# Substitutions in a minibinder against a DUF3828 protein

The target is a DUF3828 domain-containing protein from Paraburkholderia.

Target sequence: MRRLISTFVLALSALMFSHPGFGAESQNTAESQVSAFYTWFMKHDNDTTYPLREPAIEQYVAKDTIARLKDEYARSGPPGDVDYFLKVQDYDTQDWLTHIKTHHAIDLNGVTVVPVTFGSKDQVSVLVFMRKIGGQWRITKVDDTRDYK

Starting binder sequence: MLSKEEALYKSMRLLVKVKKLGPSDEEGRAAFLEAWKIMYPLVRSLGNEEKIRFLENLYRLYKAGELTKFDIFAFMKMIRGMMRREGLSFNDNQ

All structures and outcomes here are computed predictions, and none has been confirmed by experiment.

## T68N and K69F

The binder's Thr68, in a loop, touches target Ala74, while Lys69, at the start of helix 4, lies against target Arg75 and Ser76 and shares a backbone hydrogen bond with that alanine. What do T68N and K69F do?

They are predicted to strengthen binding, and this candidate becomes the current lead. The old contacts persist, and Phe69 also rests on target Ala74. The ring may cover this surface better, though neither substitution is tested alone.

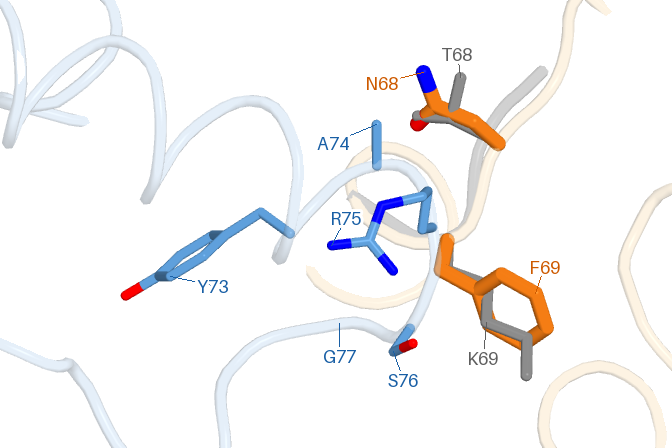
T68N and K69F near target Ala74, Arg75 and Ser76, with old side chains gray, new ones orange and target residues blue. The close-ups each come from a single predicted structure, whose polar contacts are dashed; the text follows the consensus of the predictions, so the two can differ.

## K19N and F54V

Binder Lys19, in helix 1, forms a salt bridge with target Asp81, and Phe54, in helix 3, leans on target Thr48. How does a candidate with K19N and F54V fare?

It scores level with the current lead and is set aside. Asn19 has no lasting contact, while Val54 still reaches target Thr48. Neither the salt bridge nor the ring appears essential.

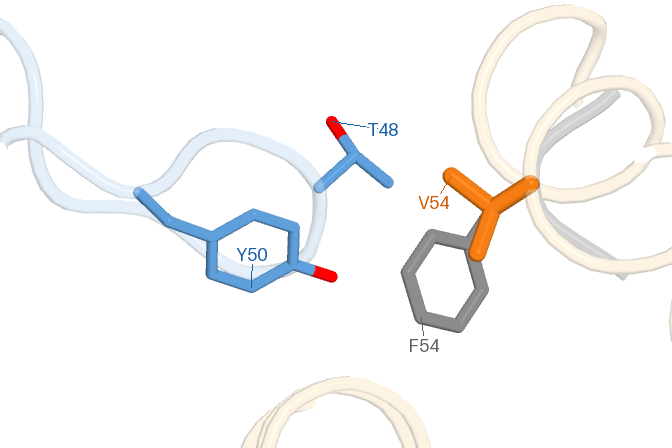
F54V beside target Thr48 and Tyr50.

## E50A and K51H

In binder helix 3, Glu50 grazes target Thr48 and Lys51 pairs with target Asp47. What follows from E50A and K51H?

The pair is predicted to be neutral, so the lead stands. Ala50 stays at the fringe, and His51 hydrogen-bonds to target Asp47, which may make up for the lost salt bridge.

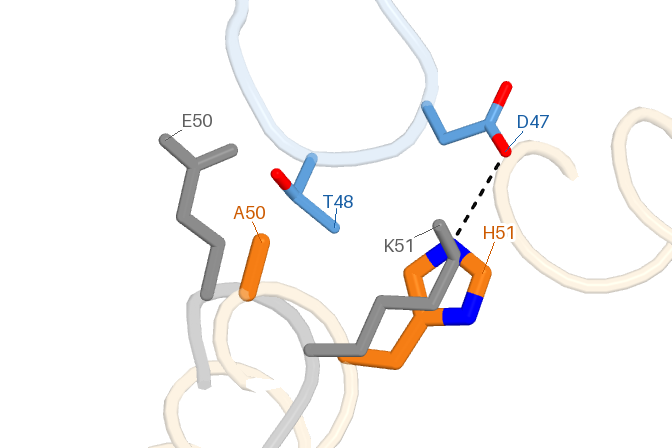
E50A and K51H beside target Asp47 and Thr48.

## P41A and G81R

The binder's Pro41, in helix 2, makes no stable contact, and its Gly81, in helix 4, only brushes target Asp47. What happens with P41A and G81R?

Predicted affinity rises, and both substitutions join the current lead. Arg81 forms salt bridges with target Asp45 and Asp90, hydrogen-bonds to the Asp45 backbone and lies against Asp47. A long, positive side chain plausibly suits these acidic loops. Ala41 remains out of contact, but replacing a proline could steady its helix, so the credit cannot be assigned.

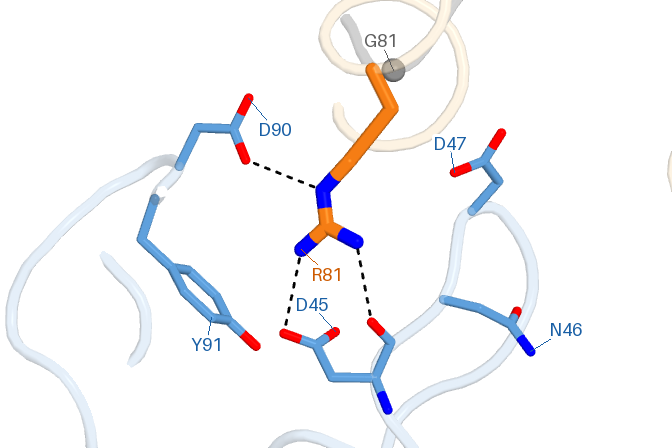
G81R among target Asp45, Asn46, Asp47, Asp90 and Tyr91.

## N57D

Asn57, in binder helix 3, has no regular partner on the target. Does the negative charge added by N57D matter?

Predicted affinity hardly moves, and the lead is unchanged. Asp57 finds no partner either, which probably explains the result.

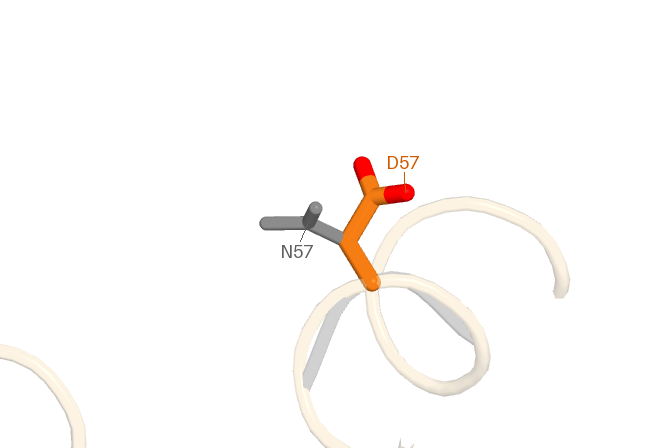
N57D, with no target residue near enough to be drawn.

## E50R and F70L

Binder Glu50 now hydrogen-bonds to target Thr48, and Phe70, in helix 4, nestles among target Tyr50, Leu52, Arg53 and Tyr73. Where do E50R and F70L leave the design?

The candidate scores far below the current lead and is dropped. Leu70 keeps the backbone hydrogen bond to target Tyr73 but no longer reaches Tyr50 or Leu52, and binder Arg50 only skims target Thr48. Leucine may be too short to fill this patch, although the charge reversal could also contribute.

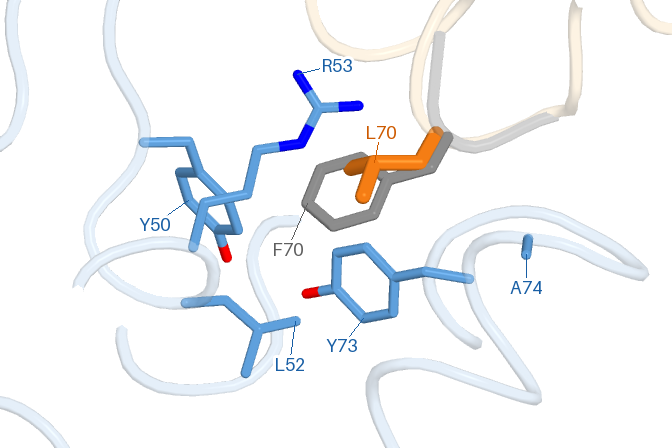
F70L against target Tyr50, Leu52, Arg53 and Tyr73.

## M78S

Met78, in binder helix 4, lies across target Asp47 and Thr48. What is the effect of the small, polar replacement M78S?

It is expected to hurt, so methionine stays. Ser78 hydrogen-bonds to the backbone of target Asp47 but gives up the packing, and neighboring binder Lys77 loses contacts with the same loop. The new bond seems a poor exchange for side-chain bulk.

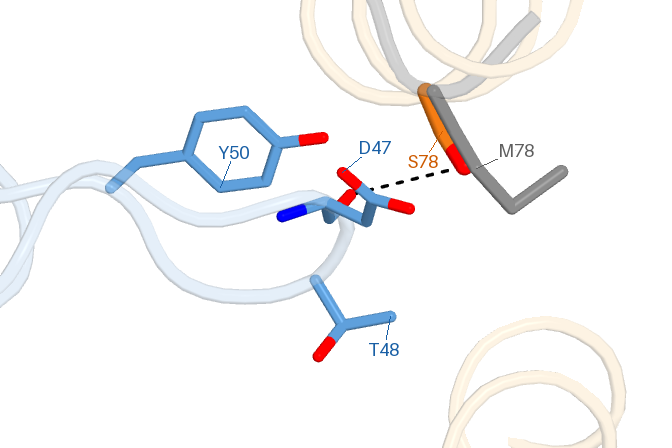
M78S near target Asp47, Thr48 and Tyr50.

## K77R

Binder Lys77, in helix 4, pairs with target Asp45, bonds to the backbones of Asn46 and Thr49, and touches Asp47 and Tyr50. How does K77R compare?

The substitution is predicted to be neutral and is not kept. Arg77 holds only the Asp45 salt bridge and the Tyr50 contact, while binder Arg81 trades target Asp90 for Asp47 as a charge partner. Charge and reach may matter more here than the particular hydrogen bonds.

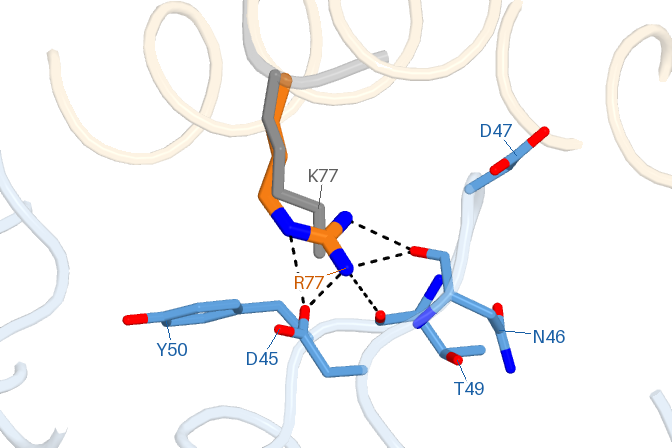
K77R beside target Asp45, Asn46, Asp47, Thr49 and Tyr50.

## F70M and R81G

Binder Phe70 occupies the patch around target Tyr50 and Tyr73, and binder Arg81 links target Asp45 and Asp90. What comes of combining F70M with the reversion R81G?

The candidate scores about the same as the current lead, which stays. Met70 preserves all of phenylalanine's contacts, suggesting that a long, flexible hydrophobic chain can stand in for the ring. Gly81 loses the salt bridges, so either they are dispensable here or methionine offsets their loss.

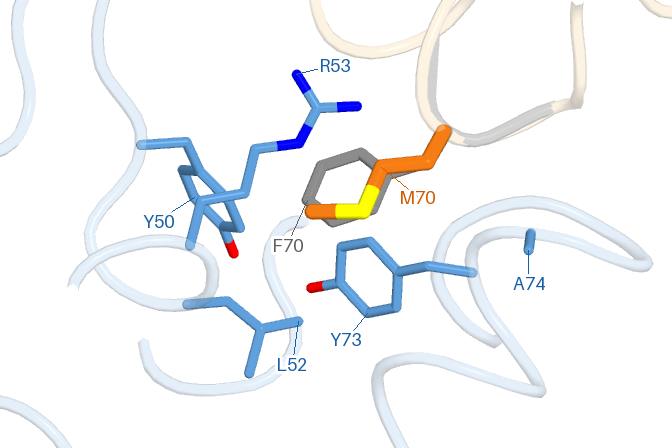
F70M against target Tyr50, Leu52, Arg53 and Tyr73.

## N68L and D71A

The binder's Asn68 touches target Ala74, and its Asp71, in helix 4, forms a salt bridge with target Arg53. How do the nonpolar substitutions N68L and D71A fare?

Predicted affinity falls, and neither is adopted. Leu68 still meets target Ala74, but Ala71 loses hold of the target and binder Phe70 slips off target Leu52. Removing a negative partner from Arg53 is the likelier cause, though it is not isolated.

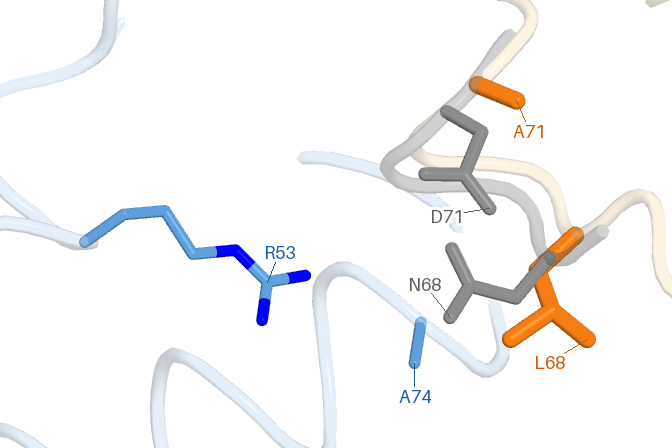
N68L and D71A with target Arg53 and Ala74.

## R80H and R84F

Late in binder helix 4, Arg80 rests against target Gln89 and Arg84 forms a salt bridge with target Asp90. What if R80H and R84F put rings in their place?

The pair is predicted to be strongly deleterious and is discarded. The binder can no longer be placed reliably on the target, so new contacts cannot be described. Losing positive charge beside an acidic loop is one possible reason.

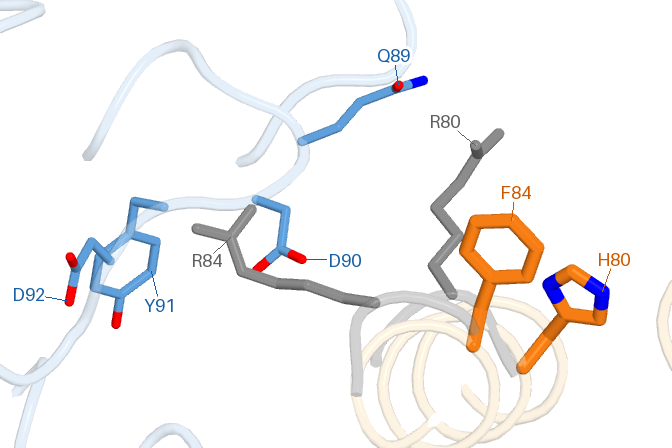
R80H and R84F laid onto the earlier design's pose, near target Gln89, Asp90, Tyr91 and Asp92.

## A74E

The binder's own Ala74, in helix 4, touches target Tyr50. Does the longer, acidic side chain of A74E suit this spot?

It is predicted to be beneficial and enters the current lead. Glu74 keeps the Tyr50 contact and extends to target Arg53, packing against it and forming a salt bridge alongside that of binder Asp71. Further along, binder Arg81 gains a salt bridge with target Asp47, and binder Arg84 settles against target Tyr91. Matching a local positive charge on an otherwise largely acidic site probably explains the gain.

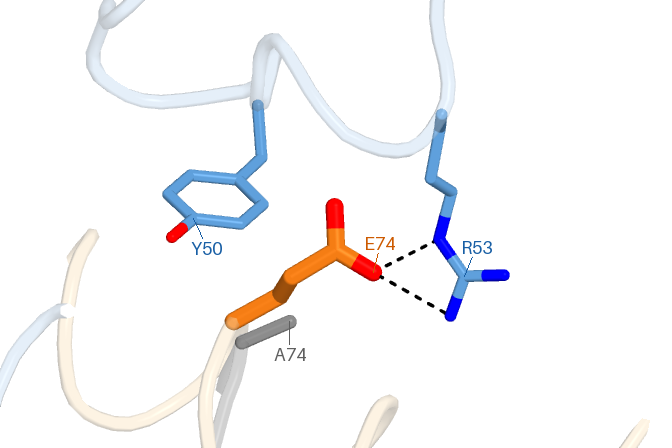
A74E beside target Tyr50 and Arg53.

## R80S and R81Y

Binder Arg80 touches target Gln89, while binder Arg81 engages target Asp45, Asn46 and Asp47. What do R80S and R81Y bring?

They are predicted to weaken binding greatly, and the lead stands. The binder shifts on the target, with neither Ser80 nor Tyr81 holding a stable contact. The lost charges may have helped to position the helix, but their roles cannot be separated here.

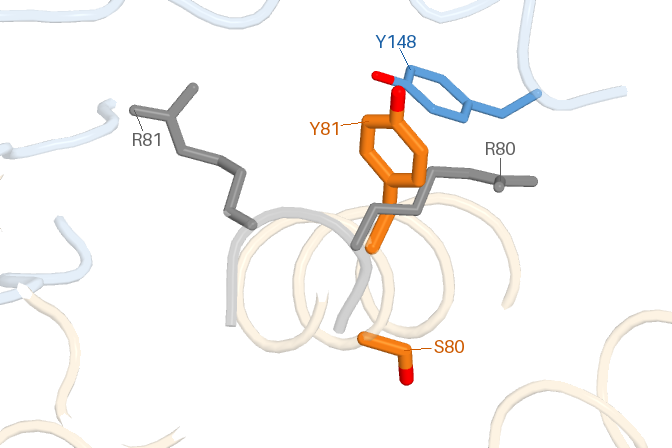
R80S and R81Y, with the old binder laid onto the new pose and target Tyr148 drawn.

## R80L

The only target residue that binder Arg80 lies against is Gln89. What happens when R80L alone puts a helix-friendly hydrophobic residue there?

Predicted affinity falls sharply, so arginine stays. No dependable arrangement of the complex emerges. This isolates Arg80 as important, yet the Gln89 contact does not explain why, since earlier candidates lose it without penalty. Longer-range attraction to the acidic surface is a possibility.

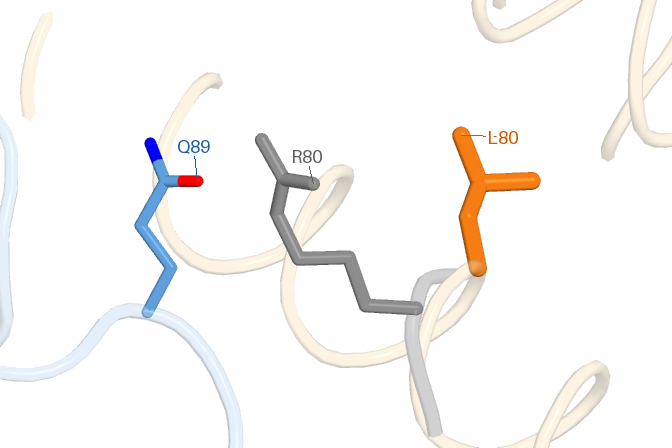
R80L laid onto the earlier design's pose, beside target Gln89.

## K19R

Binder Lys19 still pairs with target Asp81. Does K19R, which keeps the charge, make a difference?

It is expected neither to help nor to hurt, and is not carried forward. Arg19 retains the salt bridge and adds packing against Asp81, again suggesting that this position has little influence.

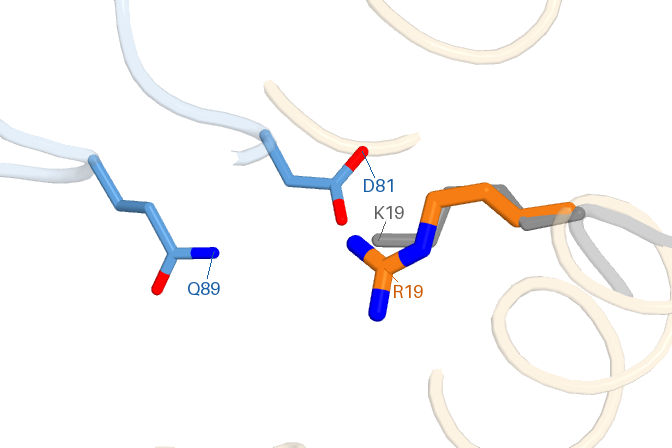
K19R near target Asp81 and Gln89.

## F73L and M78I

In binder helix 4, Phe73 contacts target Tyr50, Tyr73 and Pro78, and Met78 touches target Asp47. How do F73L and M78I, both still hydrophobic, perform?

This candidate scores far below the current lead and is rejected. Ile78 keeps its contact, but Leu73 falls short of target Tyr50, and binder Glu74 and Lys77 lose that ring too. Uncovering Tyr50 is a plausible cause, though the branched isoleucine may also disturb the helix.

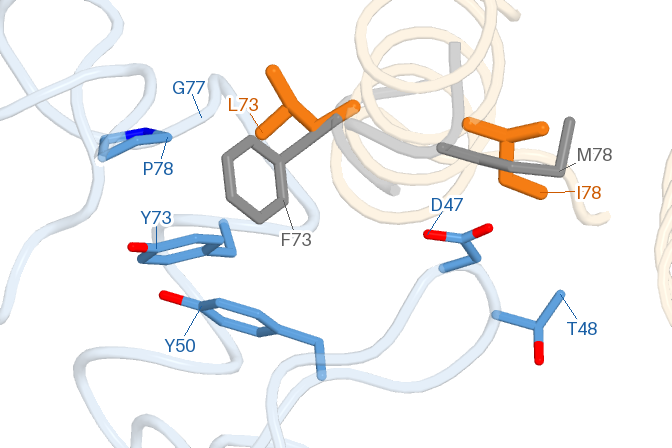
F73L and M78I with target Asp47, Thr48, Tyr50, Tyr73 and Pro78.

## E74W and R84K

Binder Glu74 touches target Tyr50 and pairs with Arg53, while binder Arg84 engages target Asp90 and Tyr91. What results from E74W with R84K?

Together they are expected to hurt, and the lead is retained. Trp74 spreads over target Thr48, Tyr50 and Arg53 but cannot form a salt bridge. Lys84 keeps the polar bonds but stops packing against target Tyr91, and binder Arg81 lets go of target Asn46 and Asp47. Bulk seems not to replace charge pairing, although either substitution could be responsible.

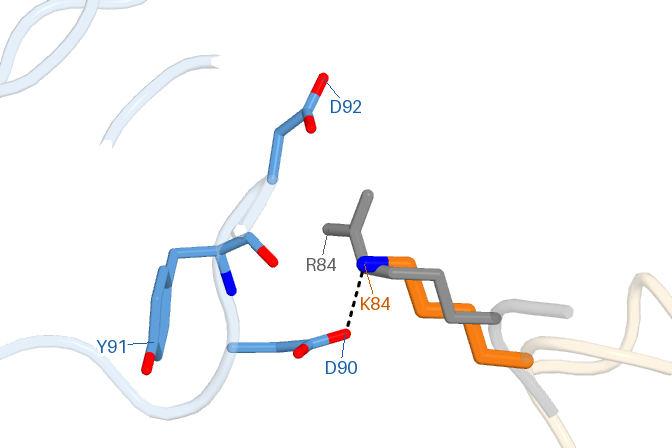
R84K beside target Asp90, Tyr91 and Asp92.

## N68K and E74R

Binder Asn68 sits against target Ala74, and binder Glu74 against target Tyr50 and Arg53. What if N68K and E74R make both positive?

Binding is predicted to weaken severely, and neither substitution is kept. Lys68 makes the same contact as before. Arg74 still touches target Tyr50 and bonds to the Asp47 backbone, but brings its positive charge close to Arg53, while binder Phe70 loses target Leu52. Repulsion from Arg53 is the likeliest explanation, though Lys68 may share in the effect.

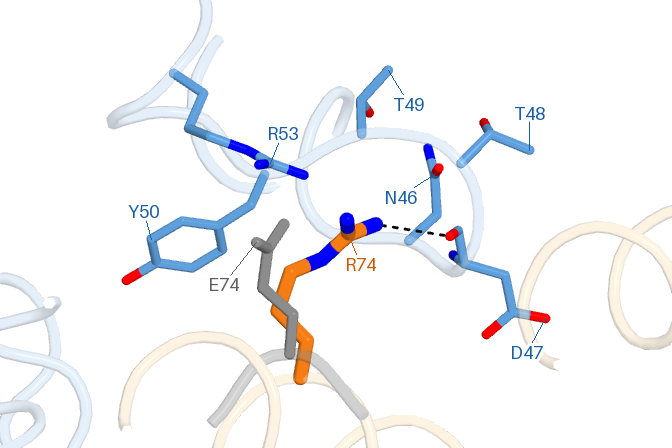
E74R near target Asp47, Tyr50 and Arg53.

## The final design and what the target wants

The best design carries P41A, T68N, K69F, A74E and G81R. It scores far above the starting design, and its interface is predicted with confidence.

Final sequence: MLSKEEALYKSMRLLVKVKKLGPSDEEGRAAFLEAWKIMYALVRSLGNEEKIRFLENLYRLYKAGELNFFDIFEFMKMIRRMMRREGLSFNDNQ

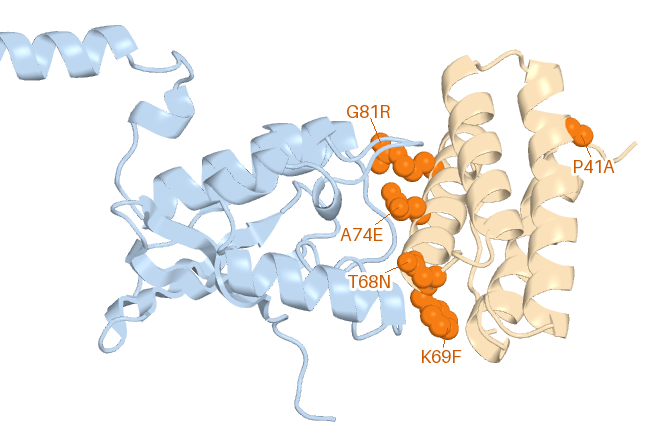
The whole final complex, with the target pale blue, the binder pale orange and side chains that differ from the start as orange spheres.

The predictions favor an interface carried by binder helix 4, with large hydrophobic side chains covering the target's Tyr50 and Tyr73. Phenylalanine serves at binder positions 70 and 73, and methionine may also do at 70, whereas the candidates with leucine at either, each with another substitution, score far lower. Binder Met78 is preferred to serine, and Asn68 and Phe69 are favored as a pair.

They also favor matching charge locally. Binder positions 71 and 74 are best acidic, facing target Arg53, and a positive residue at 74 looks best avoided. Toward target Asp45, Asp47 and Asp90, the preference is for long, positive binder side chains: lysine or arginine at 77, and arginine at 80, 81 and 84. Arg81 is favored together with Ala41, though its own share is uncertain. Arg80 is the clearest residue to preserve, since every candidate replacing it loses much predicted affinity. The substitutions tried at binder positions 19, 51, 54 and 57 make little predicted difference.